Q: One lysine stands out on this target, a CarD family transcriptional regulator from Clostridium: it sits on a strand within the binding site and carries a positive charge. A 67-residue minibinder is changed round by round against that site, each time from the best design so far.
Target sequence: MFKVDDYIIYGGSGVCKIVDICPSPLKSGDKEKQYYKLKQIYEGKSIIYTPIDNHKIMMRKVISEQETNELIDHINIIESTFFDDNRSREEECKAAIHTHDCKELMKVCRGLHLIKEKQLEDGKKLSSMDNRYLKAAKELLLGEFSISLNKSKEQVEQLIIDRAKYNHN
Starting binder sequence: EDLDIEDVIILKADKLLKKAKENDEDDNEFEAPFTVNEDGKISPYRVRIIIDDDHFIIVYYDEKDKQ

Predicted structure:
Amino acid sequence: MFKVDDYIIYGGSGVCKIVDICPSPLKSGDKEKQYYKLKQIYEGKSIIYTPIDNHKIMMRKVISEQETNELIDHINIIESTFFDDNRSREEECKAAIHTHDCKELMKVCRGLHLIKEKQLEDGKKLSSMDNRYLKAAKELLLGEFSISLNKSKEQVEQLIIDRAKYNHN
Amino acid sequence: EDLDIEDVIILKADKLLKKAKENDEDDNEFEAPFTVNEDGKISPYRVRIIIDDDHFIIVYYDEKDKQ
């Protein structure tokens, strides 16, 4: 059970803050049921009411600062192998993003970044499909890490870039 | 006196839920656009209700969420 002021991941809505635990706000709603009132931190900026016993949409706490640093410290050893053909790679990226797991999101970000670098060496650009998945995974990852590290998304992105370069051996 | 945006959204969501129950609709998701005049600025909003068994989720969007 989460508490007011907790930050959570709420399915595809990404990072949300629990701002209240309350009965249904609707006059026609069941006042015996309890809800989390969520405020979406980034994209959308929606207010969401979801039952506290919700099991349809994934809910978890934002990972700790320690867990975040451990993931970032090991970015260069995360296996990020993708299929070469676009269809299979799309399915891999989609599946990884659907897990809502930071390690899986990092695999997408690193894997697509490596493909982007390799294609740039050949004078090519990343496909629009791969760019969409890279952008989506990066926004979700940076959104969560910004909360767990108490930094801006830009600061987190720079931290990851610096760590990747430092450990590039 | 003055209702904030959240109060207006809740009233719209309640109306949508009531209308859905009265019409015995099979759909589990309902939404409606509306506008709010905030000190001369007209702002578009959208409310959506998702009904799932004996639970429901109220989600609303600022239509300007891209800005």
What meets that lysine at the start?

A: The lysine is K37, and the binder's E6, on helix 1, forms a salt bridge with it. Nearby, the binder's D14 hydrogen-bonds to the target loop at K27 and S28, and its strand 3 runs along the target's I47, I48 and Y49. The structures and the binding effects here are all computed, so however plausible they look, they remain predictions and not measurements.

Q: The first round makes two replacements on helix 1, E6F and L17K. What happens?

A: Computed binding goes down, and the parent sequence stays as it was. E6 held K37 by charge, while L17 only came near the target's L26 and S28. Neither new side chain is placed with confidence. Phenylalanine cannot pair with a lysine's charge, which probably hurts, but the round doesn't separate the two replacements.

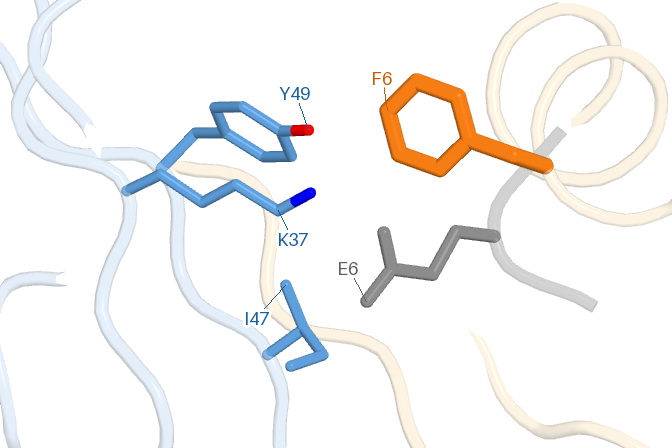
E6F on the binder, old side chain gray and new one orange, with the target's K37, I47 and Y49 in blue. Throughout, dashed lines are the polar contacts of just the one model drawn; the text follows the consensus of the predictions, so the two can differ.

Q: What does F56M do, on strand 3?

A: Computed binding stays about level, so F56 is kept. F56 rests against the target's L26, G29 and Y35. In a shifted pose, M56 lies against P25, L26 and Y49 and pairs with Y49 through the backbone. One large apolar side chain replaces another, which may be why little changes.

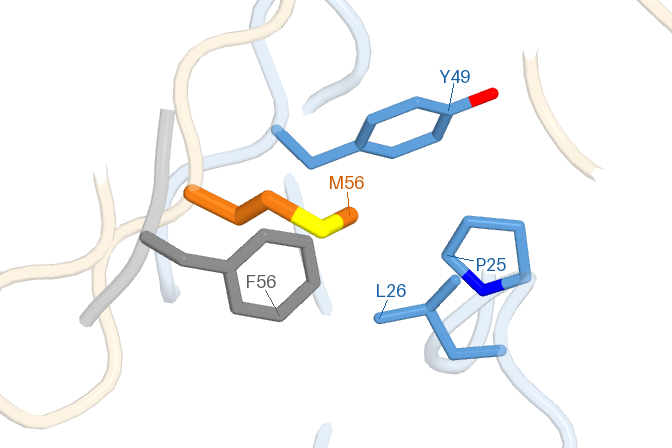
F56M, with the old binder laid onto the new pose, beside the target's P25, L26 and Y49.

Q: And next door, I57V?

A: No real change is predicted, and the parent sequence stands. The binder's I57 packs against the target's own I57; the shorter V57 packs against I48 instead. Nearby, the salt bridge to the target's K56 passes from the binder's D52 to D53. Both side chains are apolar and find an apolar partner, a likely reason for the tie.

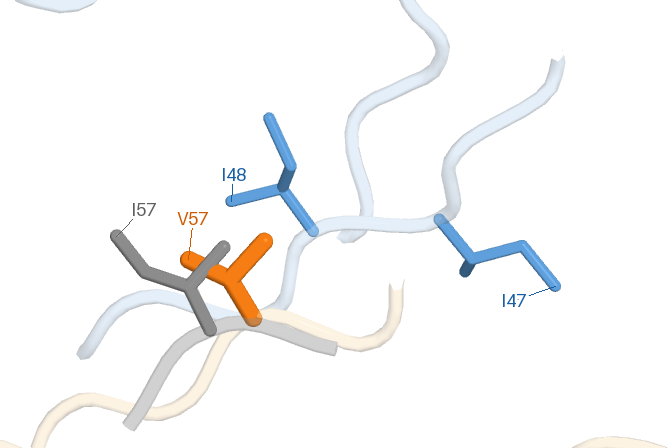
I57V, with the old binder laid onto the new pose, beside the target's I47 and I48.

Q: The same position goes the other way in size with I57F. Is bigger different?

A: Not by much: this one is also expected to bind about as well as its parent, and it isn't carried forward. The pose shifts, and F57 reaches the target's P25, L26 and Y49. Meanwhile F56 leaves L26, and H55 leaves P51. The gains and losses may roughly cancel.

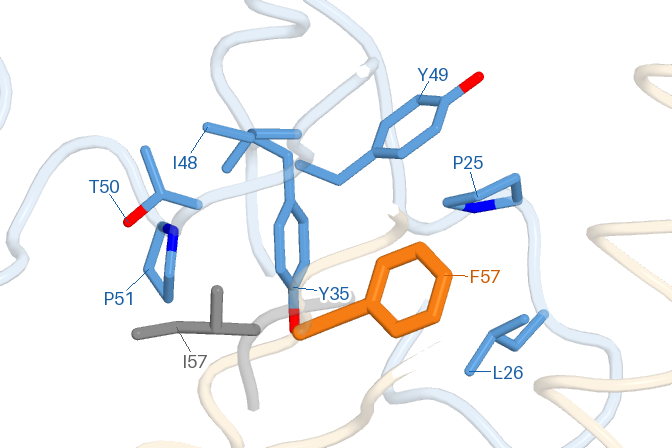
I57F, with the target's P25, L26, Y35, I48, Y49, T50 and P51.

Q: D52L, on strand 2, removes an acid. What then?

A: It is predicted to strengthen binding, and D52L joins the parent sequence. D52 makes a salt bridge with the target's K56; L52 gives up that charge pair but still packs on the same lysine. Leucine probably suits the carbon chain of K56. Elsewhere, E6 gains a hydrogen bond to Y49 and I10 gains contact with L26. The lost salt bridge seems to have been worth little.

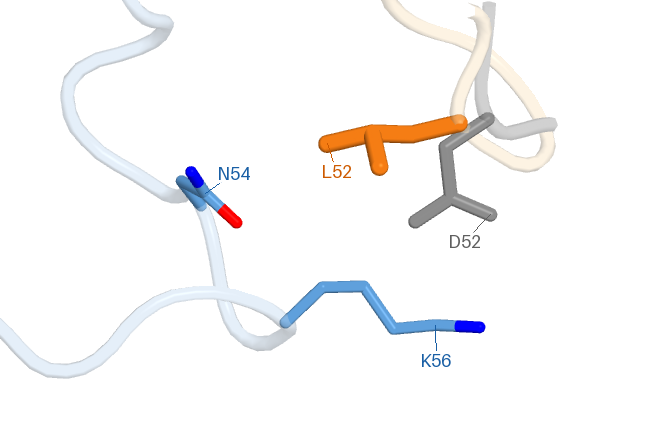
D52L, with the target's N54 and K56.

Q: Back on helix 1, D14E and L17N come together. How do they fare?

A: Badly: computed binding goes down by a large margin, and neither is kept. D14 packs on the target's L26 and K27 and hydrogen-bonds to S28 and to the backbone of K27 and S28. L17 only comes near L26 and S28. After the change, neither side chain has a confident position, so the contacts can't say which replacement does the harm.

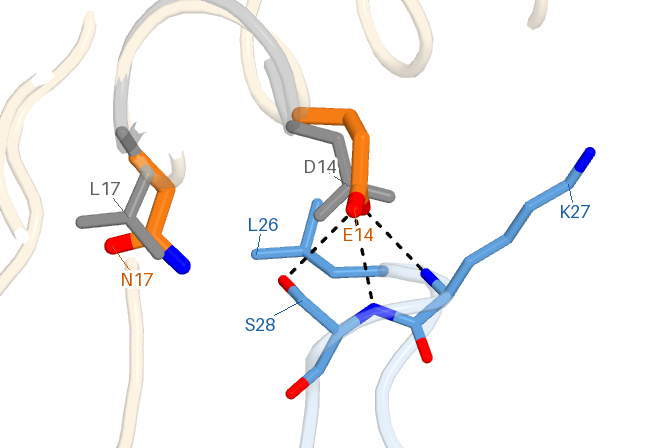
D14E and L17N on helix 1, with the target's L26, K27 and S28.

Q: Then strand 3 takes F56N and V59L at once. Which way does that go?

A: Up: the pair is expected to be a stronger binder, and both enter the parent sequence. F56 packs on the target's L26, with its backbone bonded to Y35; N56 moves to P51. V59 sits on I48, whereas L59 packs on Y49 and pairs with its backbone. The pose shifts, and I57 takes over the contacts with L26 and Y35. Leucine's larger apolar surface may suit Y49, but the credit belongs to the pair.

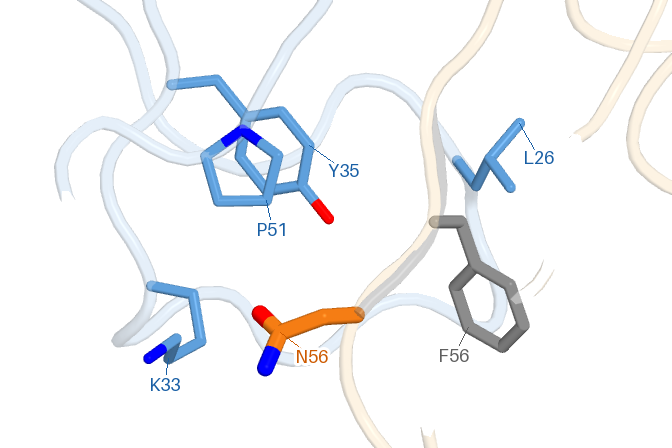
F56N, with the target's L26, K33, Y35 and P51.

Q: Next, E6Q on the helix and D62G on strand 3?

A: This round is predicted to weaken binding, so E6 and D62 remain. E6 has a salt bridge with the target's K37 and a hydrogen bond to Y49; Q6 merely sits near K37. D62 bonds to S46, and G62 has no side chain to do so. Glutamine is neutral, so the charge pair is gone, a plausible part of the loss.

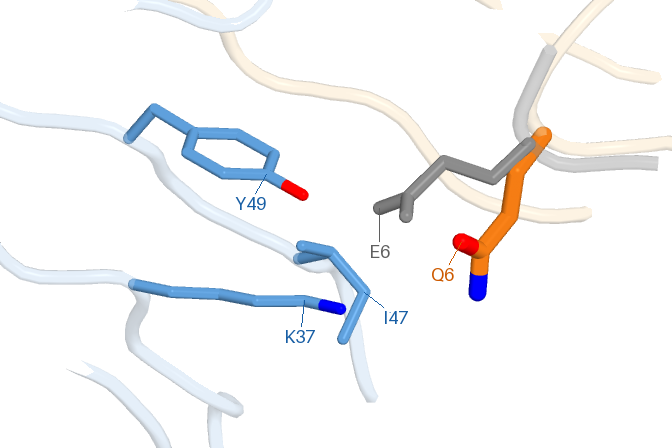
E6Q, with the target's K37, I47 and Y49.

Q: What if two acids go, with D14Q and D62K?

A: Computed binding barely moves, and the parent sequence is unchanged. Q14 still packs on the target's L26 and K27 but loses the hydrogen bonds that D14 makes to the K27–S28 loop. K62 trades a hydrogen bond with S46 for packing on G44 and S46. One change may offset the other, though this round can't show it.

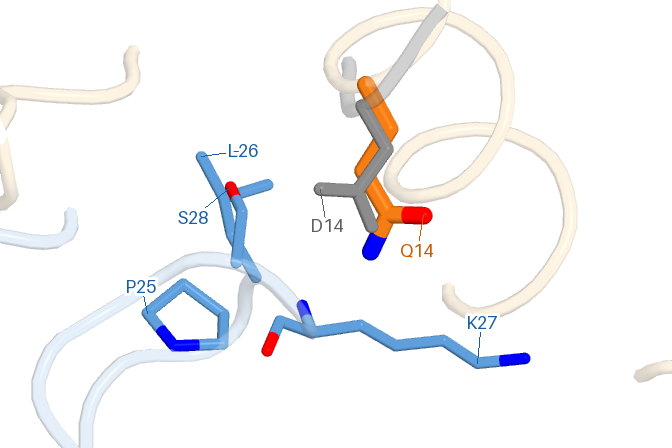
D14Q, with the target's P25, L26, K27 and S28.

Q: I57A cuts a side chain down to almost nothing. Does that matter?

A: Hardly, according to the prediction: the result is about even, and I57 stays. The binder's I57 packs on the target's L26 and bonds to Y35 through its backbone. A57 loses the packing and keeps the backbone bond, which doesn't depend on the side chain. That may be what matters most here.

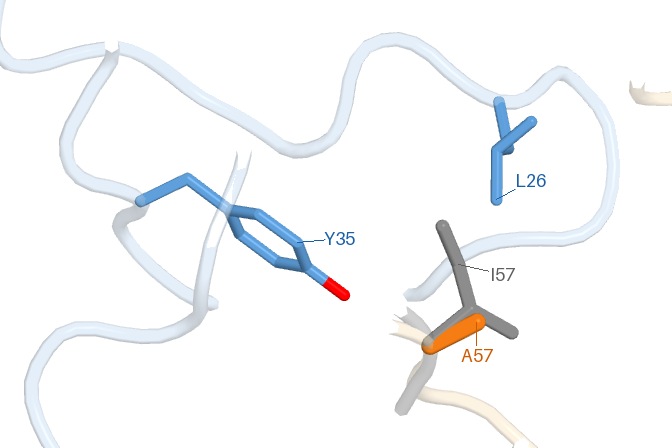
I57A, with the target's L26 and Y35.

Q: L11V on helix 1 and L59F on strand 3 are both apolar swaps. What do they do together?

A: They are expected to make a weaker binder, and neither is adopted. L11 is only near the target's K27, and V11 has no steady contact. F59 keeps everything L59 has at Y49 and adds P25 and L26, but L52 comes off P51 and I57 comes off L26. More contact at position 59 doesn't explain a poorer result; perhaps the bulkier ring disturbs its neighbors.

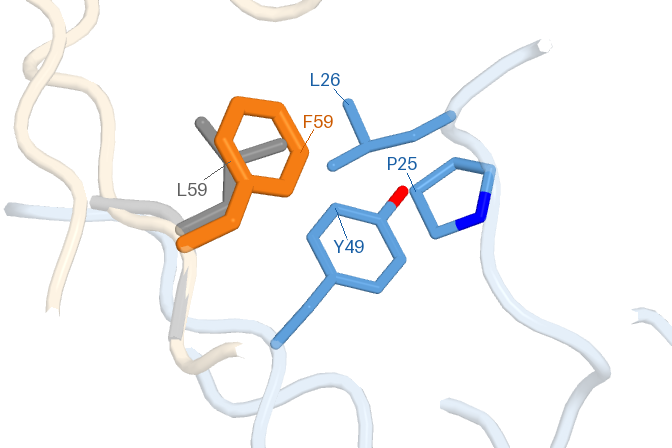
L59F, with the target's P25, L26 and Y49.

Q: E6M and I58V?

A: Computed binding goes down, and both are dropped. M6 still packs on the target's Y49 but loses the salt bridge with K37 and the hydrogen bond to Y49. I58 lies near several residues, from Y10 to I57, without packing firmly on any; V58 packs on T50. Methionine has no charge to offer K37, the likelier weakness, though the two replacements aren't tested apart.

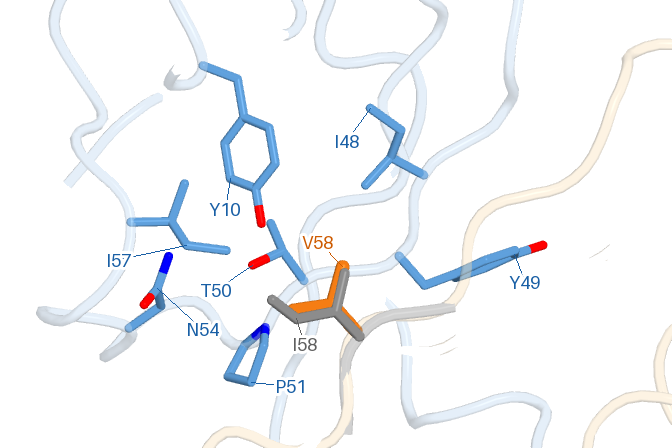
I58V, with the target's Y10, I48, Y49, T50, P51, N54 and I57.

Q: I10L comes with I58A. Same region, smaller side chain at 58?

A: Binding is again predicted to weaken, and the parent sequence holds. I10 packs on the target's P25 and L26, while L10 keeps only P25. A58 is near fewer residues than I58, and the backbone bond from I57 to Y35 disappears. Alanine offers less apolar surface, which may contribute, but I10L could be responsible too.

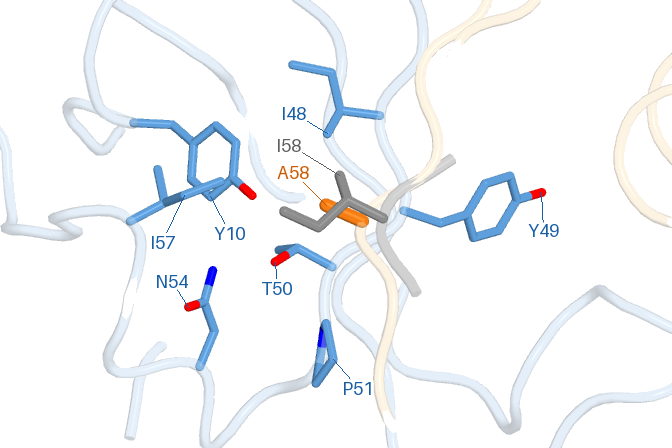
I58A, with the target's Y10, I48, Y49, T50, P51, N54 and I57.

Q: One more at 57: I57M?

A: It comes out nearly even with its parent and isn't carried forward. M57 keeps both of I57's contacts, the packing on the target's L26 and the backbone bond to Y35. D14 loses some of its hold on K27, while H55 gains a bond to the backbone of S28. Similar apolar side chains with the same contacts would be expected to score alike.

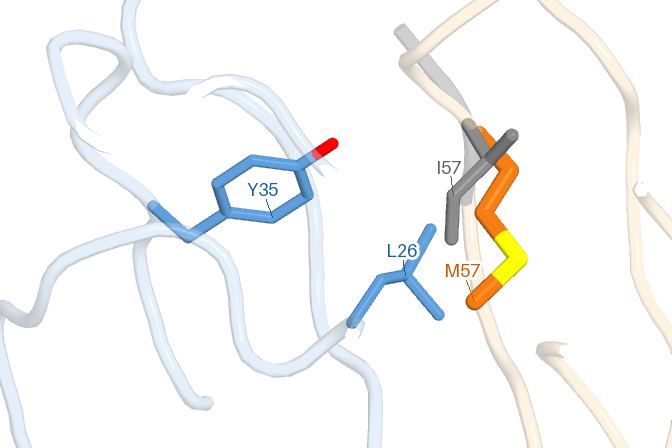
I57M, with the target's L26 and Y35.

Q: D14E returns, now alongside D62R. Does the company matter?

A: Apparently so: this pair is predicted to strengthen binding, and both replacements join the parent sequence. E14 still packs on the target's L26 and keeps D14's hydrogen bonds to the K27–S28 loop, losing only the packing on K27. R62 packs on S46 without D62's hydrogen bond. Keeping an acid at 14 probably preserves those bonds. The earlier failure with L17N therefore can't simply be blamed on glutamate, but the gain here isn't assigned to either replacement.

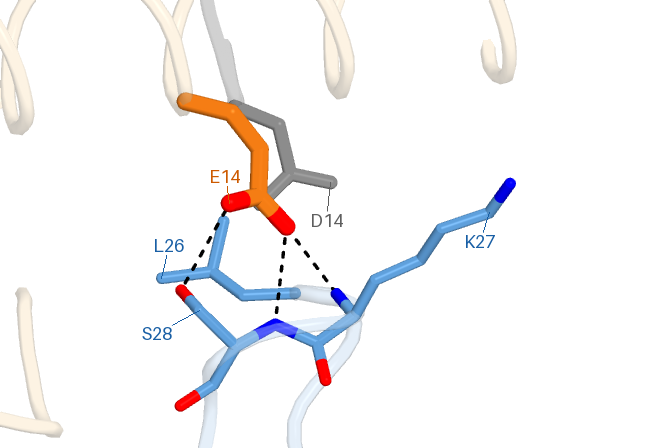
D14E, with the target's L26, K27 and S28.

Q: H55K in the loop and Y60A on strand 3?

A: The predictions show no clear difference, so H55 and Y60 stay. H55 bonds to the backbone of the target's S28; K55 packs on D30 instead, where opposite charges may help. Y60 packs on Y10 and I48, and A60 merely comes near I47 and I48. A gain at 55 could be masking a loss at 60.

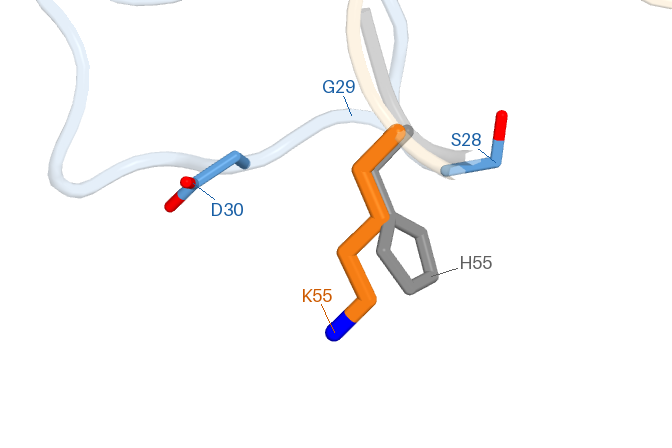
H55K, with the target's S28, G29 and D30.

Q: F30I and I51K sit on strands 1 and 2. What do they change?

A: Next to nothing: computed binding is about the same, and neither is kept. None of the side chains, old or new, has a steady contact with the target, which fits the flat result.

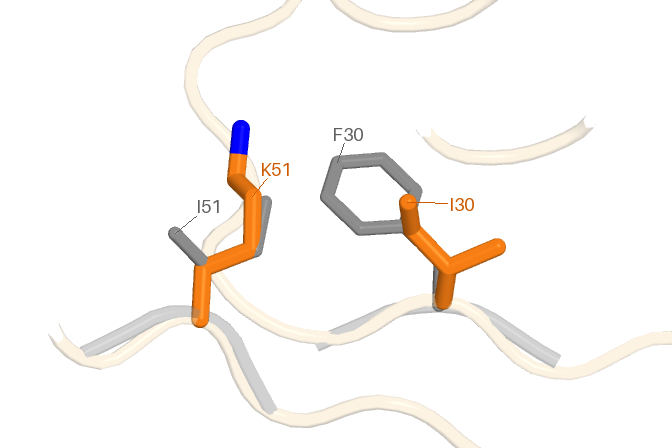
F30I and I51K on the binder, with no target residue close enough to be drawn.

Q: I51K again, this time with E25D in a loop?

A: Computed binding drops by a large margin, and the parent sequence survives. Neither position touches the target, yet the pose shifts: N56 loses the target's K33 and Y35, and I57 loses L26. I51K made little difference beside F30I, so suspicion falls on E25D or on the combination. The contacts don't show why so mild a replacement would do this.

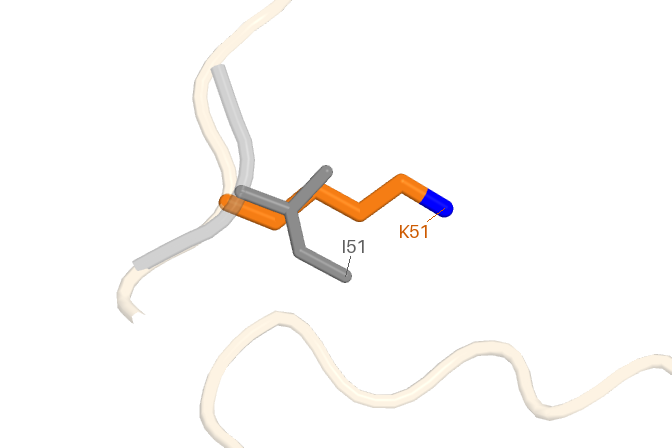
I51K on the binder, with no target residue close enough to be drawn.

Q: Which design ends up best?

A: The one carrying D14E, D52L, F56N, V59L and D62R, which is predicted to bind far better than the start.
Final binder sequence: EDLDIEDVIILKAEKLLKKAKENDEDDNEFEAPFTVNEDGKISPYRVRIIILDDHNIILYYREKDKQ

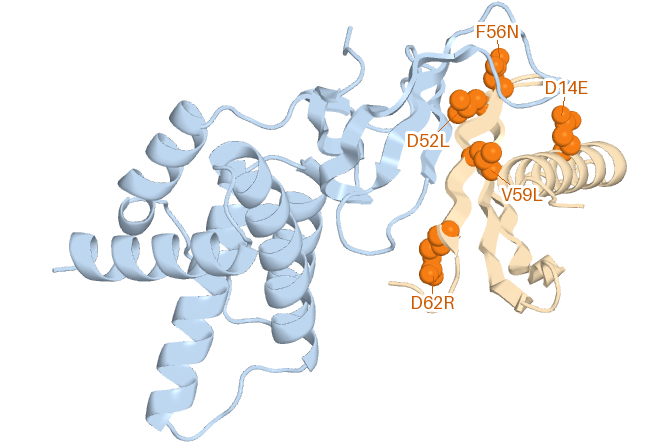
The whole final complex, target pale blue and binder pale orange, with the side chains that differ from the start as orange spheres.

Q: So what does this target want from a binder?

A: The predictions favor an acid at position 6, facing K37 and Y49: phenylalanine, glutamine and methionine all coincide with weaker computed binding, though each came with a partner. At 14, they favor an acid that bonds to the K27–S28 loop. Glutamate did well beside D62R and poorly beside L17N, so L17 is best left alone.

The clearest single lesson is at 52, where leucine on K56 beats the aspartate that paired with it. On strand 3, leucine at 59 suits Y49 and asparagine at 56 goes with it, but they were only tested together; phenylalanine at 59 came with a loss. Isoleucine is the safer choice at 10 and 58, again with shared evidence. Position 57 is forgiving: valine, phenylalanine, alanine and methionine all came out about level. At 62, beside S46, arginine sits in the best design, lysine held level and glycine accompanied a loss.

What to avoid, then, is neutralizing E6, stripping side chains from several contacts at once, or assuming that a position away from the target is safe to change. The E25D round warns against that last one, even without an explanation.